The target was a streptococcal protein containing a transcobalamin-like C-terminal domain. Its site consisted mainly of strands and loops, with aromatic and methionine side chains lying among polar and charged groups.

Target sequence, possibly one domain of the protein: MKKMLKPVILASSLFLLAACAKDDANKKPEADEVKVTVSVKPEGEKADKKEVIVDQDDSVLEALDEAFDVEDDNGFVTEIEGHKQDPAKNLYWMYKVNGKMANKGAEENIVKDGDKIEFYQEVSN

Starting design, a 64-residue helical minibinder: SNMIKKIIKIILKILKNMKKELDDIEEETKKSEGKDEELLEIINDIKISIFISQIKLRALKRMQ

This is the structural model for those sequences.
């Protein structure tokens, strides 16, 4: 019991956890949820891309914050994953939705299912 | 300086009001028979410029 059952119990627990994690990773959004893609490209670095499930009335900012560590000023993004804007270099966080330049703050922009959201640092002259 | 911060706040208020008016104009343009696609594109371009200016002005305000 004690020696044999300990190894078997541990192995069974790991198997169940792996199965649960696998199912969660492939889960489809529920009826009032949407799935979006969020990518973040800091200056001089590769883009990091994640898929997230959020509520259908959530903003671009909420989708970004679900995927990455974000700081904002009243809905205007100032820092993502420790990468701050730098006004001295005219370097700011900007974003596109489905390849189109945003015309409003991320808090004001409501996501749609299948949206591809791209945040990037760019020198804006 | 306190003067510069005050000026920035005034400009941000103007830009916010401009965006609101452009949103209203855009809505009315879309309702009009014979909707002008060129005008709607120009309105969108102006709104993008306003958004970029708001980003820069908010960053400058934080430095004051």
């Amino acid at each position: 019991m004690k020696k044999m059952l300990k190894p078997v119990i541990l192995a069974s627990s790991l198997f169940l956890l792996a199965a649960c994690a696998k199912d969660d990773a492939n889960k489809k959004p529920e009826a009032d949820e949407v799935k979006v893609t969020v990518s973040v490209k800091p200056e001089g670095e590769k883009a990091d891309k994640k898929e997230v499930i959020v509520d259908q009335d959530d903003s671009v900012l909420e989708a970004l914050d679900e995927a990455f560590d974000v700081e904002d000023d009243n809905g205007f993004v100032t820092e993502i994953e420790g990468h701050k804007q730098d006004p001295a270099k005219n370097l700011y966080w900007m974003y596109k939705v489905n390849g189109k330049m945003a015309n409003k703050g991320a808090e004001e922009n409501i996501v749609k299912d299948g949206d591809k959201i791209e945040f990037y640092q760019e020198v804006s002259n | 300086s306190n003067m510069i911060k005050k000026i920035i706040k005034i400009i941000l208020k103007i830009l916010k009001n401009m965006k609101k008016e452009l949103d209203d104009i855009e809505e009315e343009t879309k309702k009009s028979e014979g909707k002008d696609e060129e005008l709607l594109e120009i309105i969108n371009d102006i709104k993008i410029s306003i958004f970029i200016s708001q980003i820069k002005l908010r960053a400058l305000k934080r430095m004051q």

The binder's second helix lay across the site, from target Asn103 to target Asp73. All structures and outcomes described here came from computation, and none was measured. Each candidate was made from, and compared with, the best design so far, called the reference. Mutations always refer to the binder.

## Candidate 1: R58H and M63A

Binder Arg58 formed a salt bridge with target Asp73 and rested against Phe76, while binder Met63 touched target Pro87. Mutating both was predicted to improve binding, and this candidate became the reference.

His58 kept the Phe76 contact without the salt bridge, and Ala63 made no lasting contact. Binder Arg62 gained target Thr78, while binder Ala59 lost Pro87. These changes did not readily explain the gain.

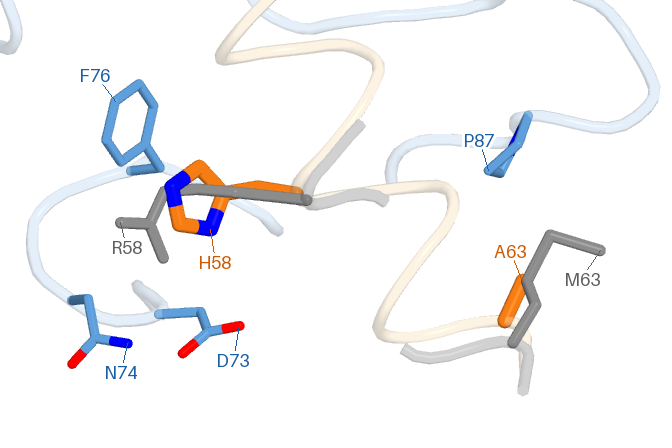
R58H and M63A near target Asp73, Phe76 and Pro87, with old side chains gray, new ones orange and target residues blue. Here and below, any dashes link polar atoms that lie close in one sampled model; the text counts only contacts that most of the models share.

## Candidate 2: I48F and I55T

Binder Ile48 lay against target Met101 and Asn103, and binder Ile55 against target Phe76 and Tyr92. Predicted affinity decreased sharply with this pair, and the reference was kept.

The binder could not be placed reliably, leaving no contacts to interpret. The phenylalanine may have been too bulky, or the threonine too short to cover the aromatic rings.

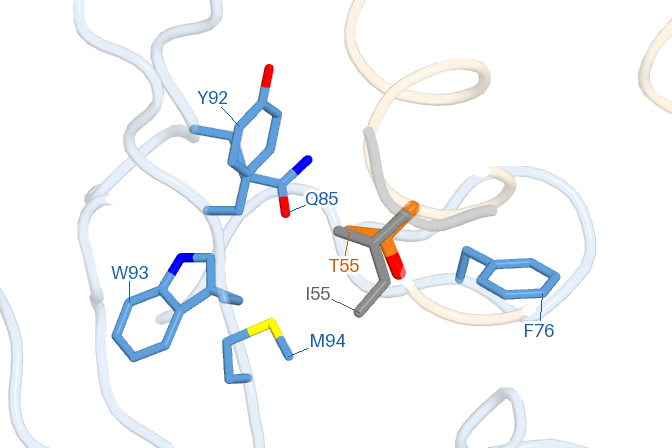
I55T beside target Phe76, Gln85, Tyr92, Trp93 and Met94.

## Candidate 3: F51W and H58P

Binder Phe51 nestled among target Phe76, Tyr95 and the loop from Met101 to Gly105, while binder His58 touched Phe76. The candidate underperformed badly in silico and was dropped.

No dependable binding arrangement emerged. Tryptophan may have overfilled the space around position 51, and proline, which lacks a backbone amide hydrogen, may have disrupted the helix.

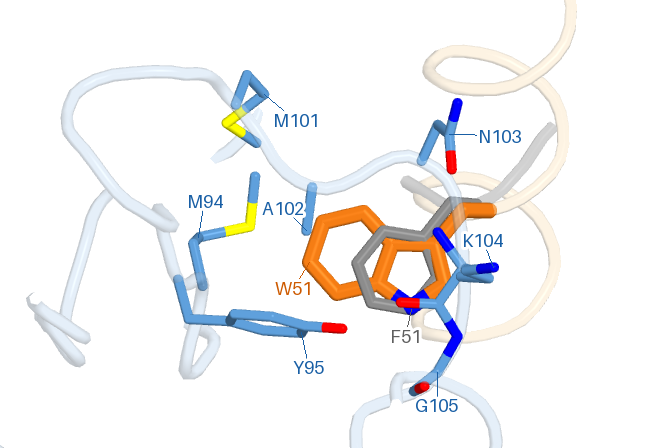
F51W amid target Met94, Tyr95 and residues Met101 to Gly105.

## Candidate 4: I52F and H58D

Binder Ile52 touched target Met101, and binder His58 lay against target Phe76. The predicted effect was strongly negative, so neither mutation was retained.

Phe52 reached both Met94 and Met101 of the target, but Asp58 set a negative charge beside Asp73, and binder Lys56 lost its hydrogen bond to the target Ser124 backbone. Repulsion between the aspartates was a plausible cause, although the larger ring may also have shifted the helix.

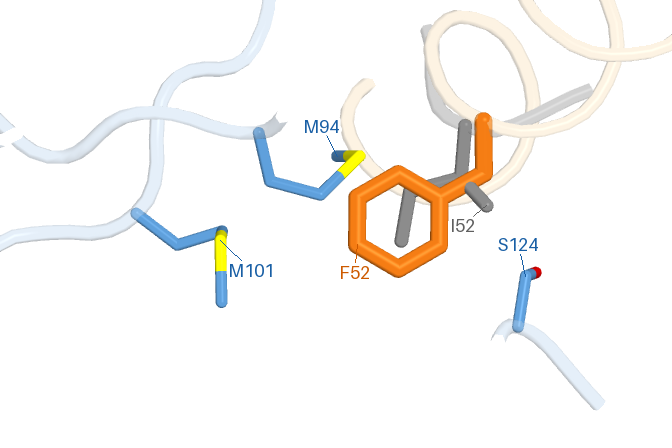
I52F next to target Met94, Met101 and Ser124.

## Candidate 5: K47R and Q54F

Binder Lys47 rested on target Asn103, and binder Gln54 on target Phe76. These mutations were predicted to impair binding and were set aside.

Both new side chains kept the same partners, but binder Ile55 lost Phe76 and binder Lys19 no longer lay against target Lys104. The added ring may have competed with its neighbour for the surface of Phe76.

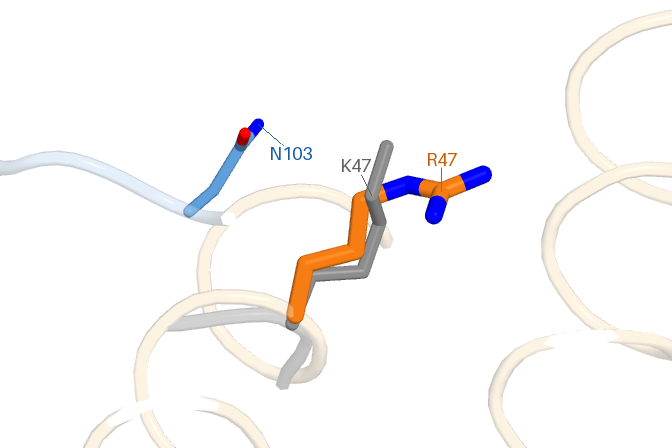
K47R alongside target Asn103.

## Candidate 6: K19H and K56Q

Lys19, on the binder's first helix, touched target Lys104 and formed a salt bridge with Glu108. Binder Lys56 contacted target Tyr92 and hydrogen-bonded to Ser124, including its backbone. Predicted affinity was essentially unchanged, and the reference stood.

His19 instead hydrogen-bonded to the target Asn103 backbone, while Gln56 kept Tyr92 and a hydrogen bond to Ser124. Neutral polar groups apparently could stand in for these charges.

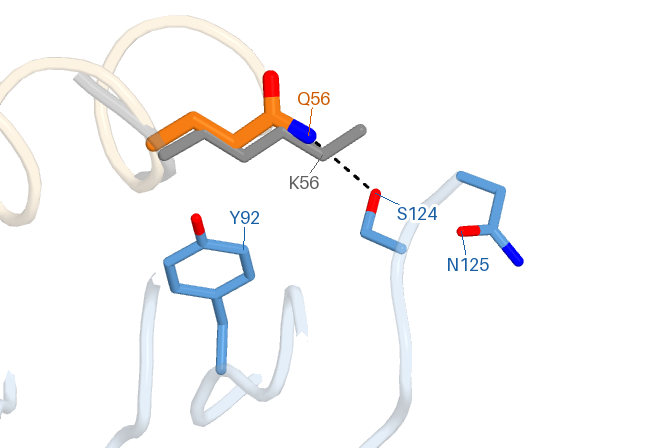
K56Q near target Tyr92, Ser124 and Asn125.

## Candidate 7: H58S and R62N

Binder His58 touched target Phe76, and binder Arg62 lay against target Asp73 and Thr78. In silico, the candidate performed about as well as the reference, which stayed in place.

Ser58 still reached Phe76. Asn62 gave up Thr78 but hydrogen-bonded to Asp73, and binder Ala59 regained target Pro87. This end of the interface seemed to tolerate smaller polar residues.

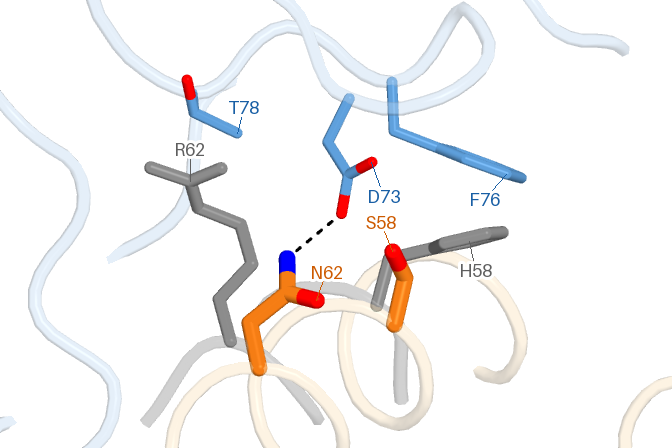
R62N and H58S facing target Asp73, Phe76 and Thr78.

## Candidate 8: I55Q and R62L

Binder Ile55 made nonpolar contact with target Phe76 and Tyr92, while binder Arg62 met target Asp73 and Thr78. Predicted affinity increased, and both mutations were carried into a new reference.

Gln55 kept Phe76 and hydrogen-bonded to target Gln85 and to the backbone of Val77 and Trp93. Leu62 retained the arginine's partners. Binder His58 now hydrogen-bonded to the side chain and backbone of Asp73, and binder Lys19 came near the positive charge of target Lys104. A glutamine amide both donates and accepts hydrogen bonds, so it probably satisfied polar groups that isoleucine could not, although its share of the gain was not isolated.

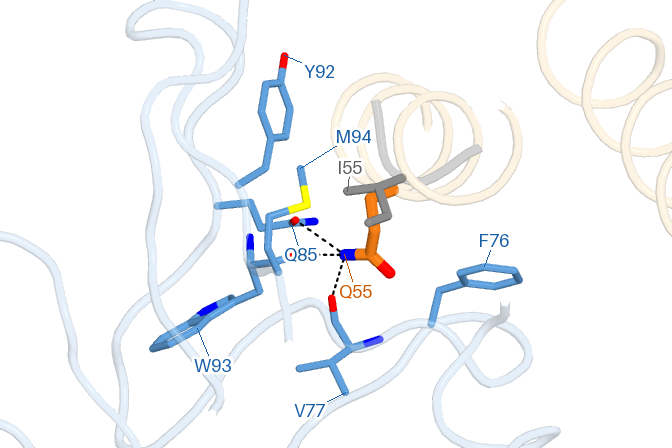
I55Q among target Phe76, Val77, Gln85, Tyr92, Trp93 and Met94.

## Candidate 9: F51V and Q55A

Binder Phe51 contacted target Phe76, Tyr95 and the Met101 to Gly105 loop, while binder Gln55 bonded to target Val77, Gln85 and Trp93. Shortening both was predicted to impair binding severely, and the candidate was discarded.

Val51 reached only Asn103 and Lys104, and Ala55 merely grazed the target. The combined loss of aromatic packing and hydrogen bonds probably hollowed out the centre of the interface.

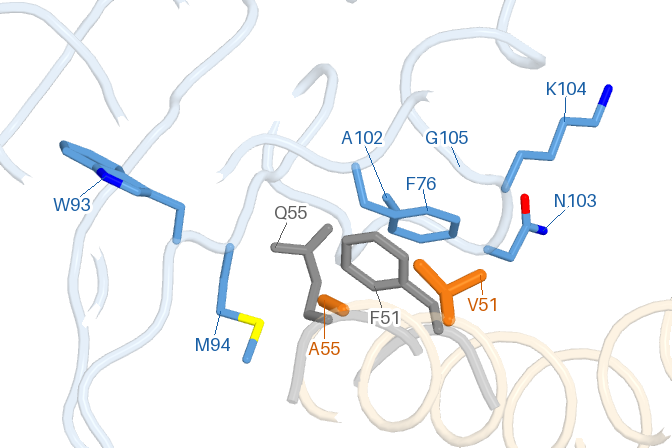
F51V and Q55A against target Phe76, Trp93, Met94 and residues Ala102 to Gly105.

## Candidate 10: K19A and H58R

Binder Lys19 paired with target Glu108 but also lay against the similarly charged Lys104. Binder His58 hydrogen-bonded to target Asp73 and touched Phe76. The predicted effect was neutral, leaving the reference unchanged.

Ala19 had no persistent partner, while Arg58 restored the salt bridge to Asp73 and kept Phe76. Binder Leu62 lost Asp73, and binder Lys47 approached Lys104. Removing Lys19 may have traded an attraction against a repulsion, and either basic residue seemed workable at 58.

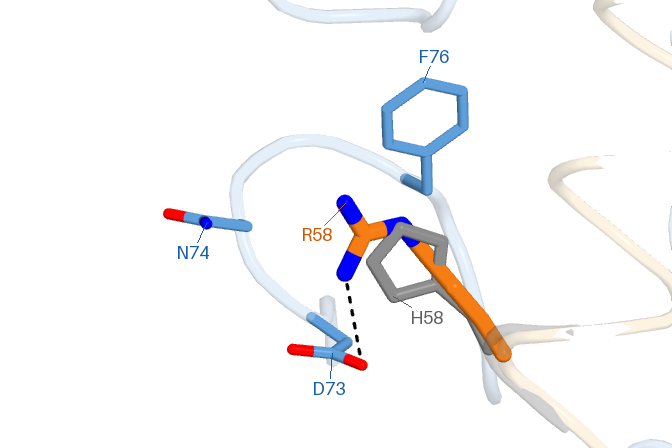
H58R beside target Asp73, Asn74 and Phe76.

## Candidate 11: I52L and Q55L

In the reference, binder Ile52 touched target Met94 and Met101, and binder Gln55 bonded to target Val77, Gln85 and Trp93. The double leucine candidate underperformed in silico and was not adopted.

Leu52 kept both methionines. Leu55 lay against target Phe76 and Tyr92 but could form no side-chain hydrogen bonds, and binder His58 lost its bond to the Asp73 backbone. The missing polar interactions were the likelier cause.

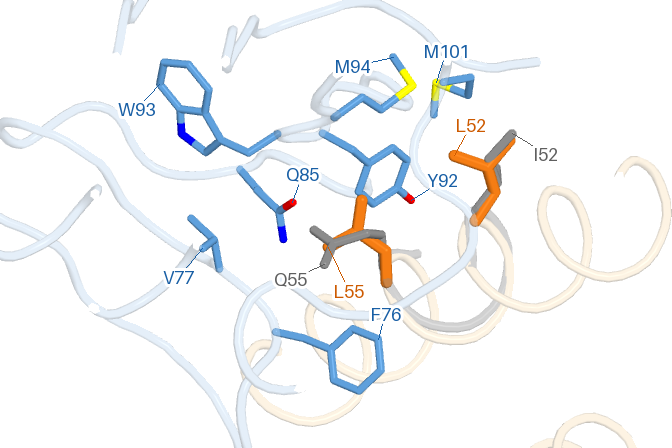
Q55L and I52L near target Phe76, Val77, Gln85, Trp93, Met94 and Met101.

## Candidate 12: F51A and K56S

Binder Phe51 sat among target Phe76, Tyr95 and the Met101 to Gly105 loop, while binder Lys56 engaged target Tyr92 and Ser124. Predicted affinity fell steeply, and the reference was retained.

The modelled complex was too uncertain to read. Loss of the phenyl ring was the natural suspect, given candidate 9, but serine may also have been too short to replace the lysine.

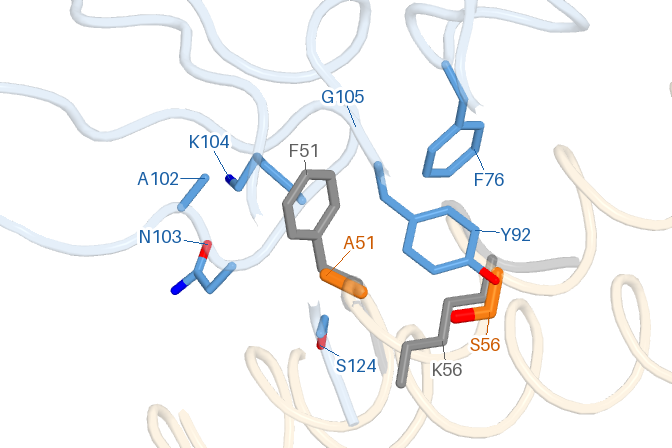
F51A and K56S, laid onto the earlier design's pose, near target Phe76, Tyr92, Ala102 to Gly105 and Ser124.

## Candidate 13: K47R and I48P

Binder Lys47 and Ile48 both touched target Asn103, with Ile48 also covering Met101. The predicted effect on binding was large and negative, and neither mutation was kept.

Arg47 and Pro48 still met Asn103, but the Met101 contact disappeared. Binder Asn44 lost its hydrogen bond to Asn103, and binder Gln55 shifted from target Phe76 toward Met94. Such scattered changes suggested that proline had distorted the helix.

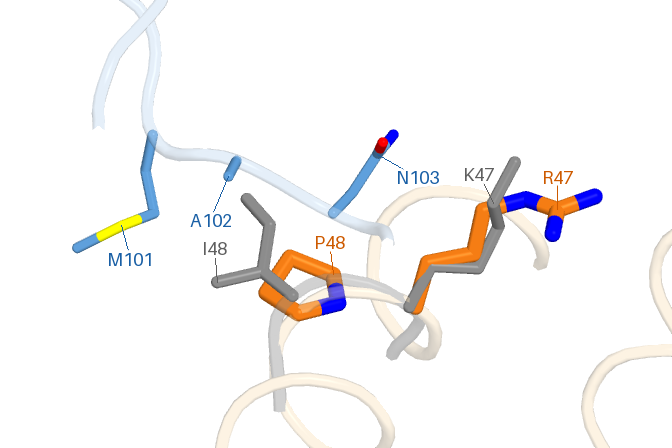
I48P and K47R next to target Met101, Ala102 and Asn103.

## Candidate 14: I52V and Q55I

Binder Ile52 lay against target Met94 and Met101, and binder Gln55 hydrogen-bonded to target Val77, Gln85 and Trp93. Together the mutations were predicted to impair binding, so the reference remained.

Val52 only brushed the methionines. Ile55 recovered its original contacts with target Phe76 and Tyr92 at the cost of the hydrogen bonds, and binder His58 loosened its hold on Asp73. This again pointed toward glutamine at 55, though the shorter valine could have contributed.

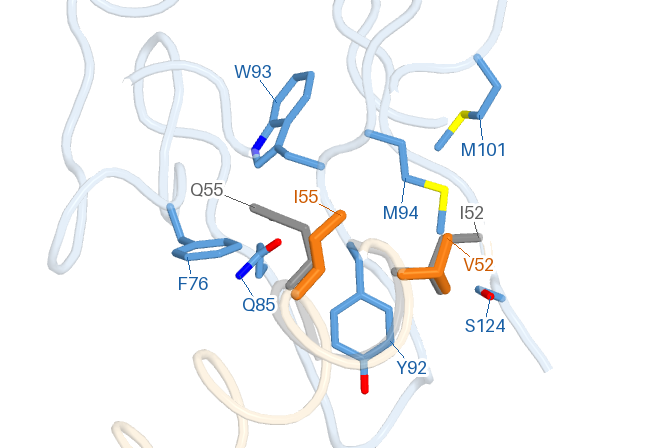
Q55I and I52V among target Phe76, Gln85, Tyr92, Trp93, Met94 and Met101.

## Candidate 15: I48L and F51L

Binder Ile48 touched target Met101 and Asn103, beside binder Phe51, which spanned target Phe76, Tyr95 and the Met101 to Gly105 loop. This candidate underperformed by a wide margin in silico and was abandoned.

Leu48 kept only Met101, and Leu51 only Ala102, Asn103 and Lys104. Binder Ile52 lost Met101, and binder Gln55 lost its bond to the target Trp93 backbone. Hydrophobicity alone seemed insufficient, probably because leucine lacked the reach and flat face of the ring.

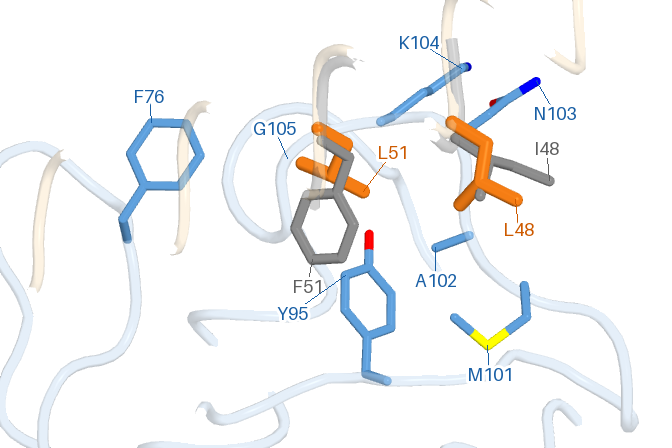
F51L and I48L against target Phe76, Tyr95 and residues Met101 to Gly105.

## Candidate 16: K47A and Q54Y

Binder Lys47 rested on target Asn103, and binder Gln54 on target Phe76. Predicted affinity decreased, and the mutations were not taken forward.

Ala47 scarcely reached Asn103, while Tyr54 kept Phe76. Binder Lys19 lost its salt bridge with target Glu108, and target Met94 exchanged binder Ile52 for Gln55 and Lys56. As in candidate 5, an aromatic residue at 54 may have nudged the helix, but both candidates also changed position 47.

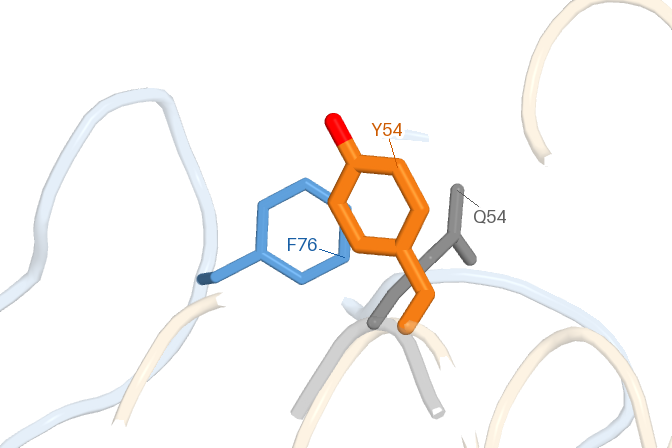
Q54Y beside target Phe76.

## The resulting design

Candidate 8 was the best overall, carrying I55Q, R58H, R62L and M63A. It far outperformed the starting design in silico, and its interface was modelled with confidence. In that model, binder Lys61 also formed a salt bridge with target Asp73.

Final sequence: SNMIKKIIKIILKILKNMKKELDDIEEETKKSEGKDEELLEIINDIKISIFISQQKLHALKLAQ

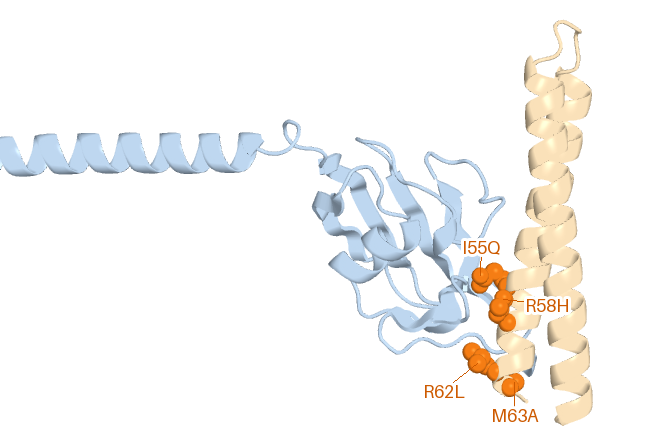
The whole final complex, with the target pale blue, the binder pale orange and side chains that differ from the start as orange spheres.

## What the target wants from a binder

The predictions favored an intact helix centred on two binder residues: phenylalanine at 51, fitted among target Phe76, Tyr95 and the Met101 to Gly105 loop, and glutamine at 55, hydrogen-bonded to target Gln85 and the backbone of Val77 and Trp93. Around them, they favored isoleucines at 48 and 52 against the target's methionines, with binder Asn44 and Lys47 at target Asn103 and binder Gln54 at Phe76.

The edges appeared more permissive. Binder position 56 accepted lysine or glutamine toward target Ser124, and 58 accepted histidine, arginine or serine near target Asp73. Leucine served at 62, while long side chains at 19 and 63 seemed dispensable.

Because mutations came in pairs, these individual preferences remained inferences. The predictions argued against proline within the binding helix, an acidic residue facing target Asp73, smaller or larger replacements for binder Phe51, nonpolar replacements for Gln55, and aromatic bulk at binder positions 48, 52 or 54.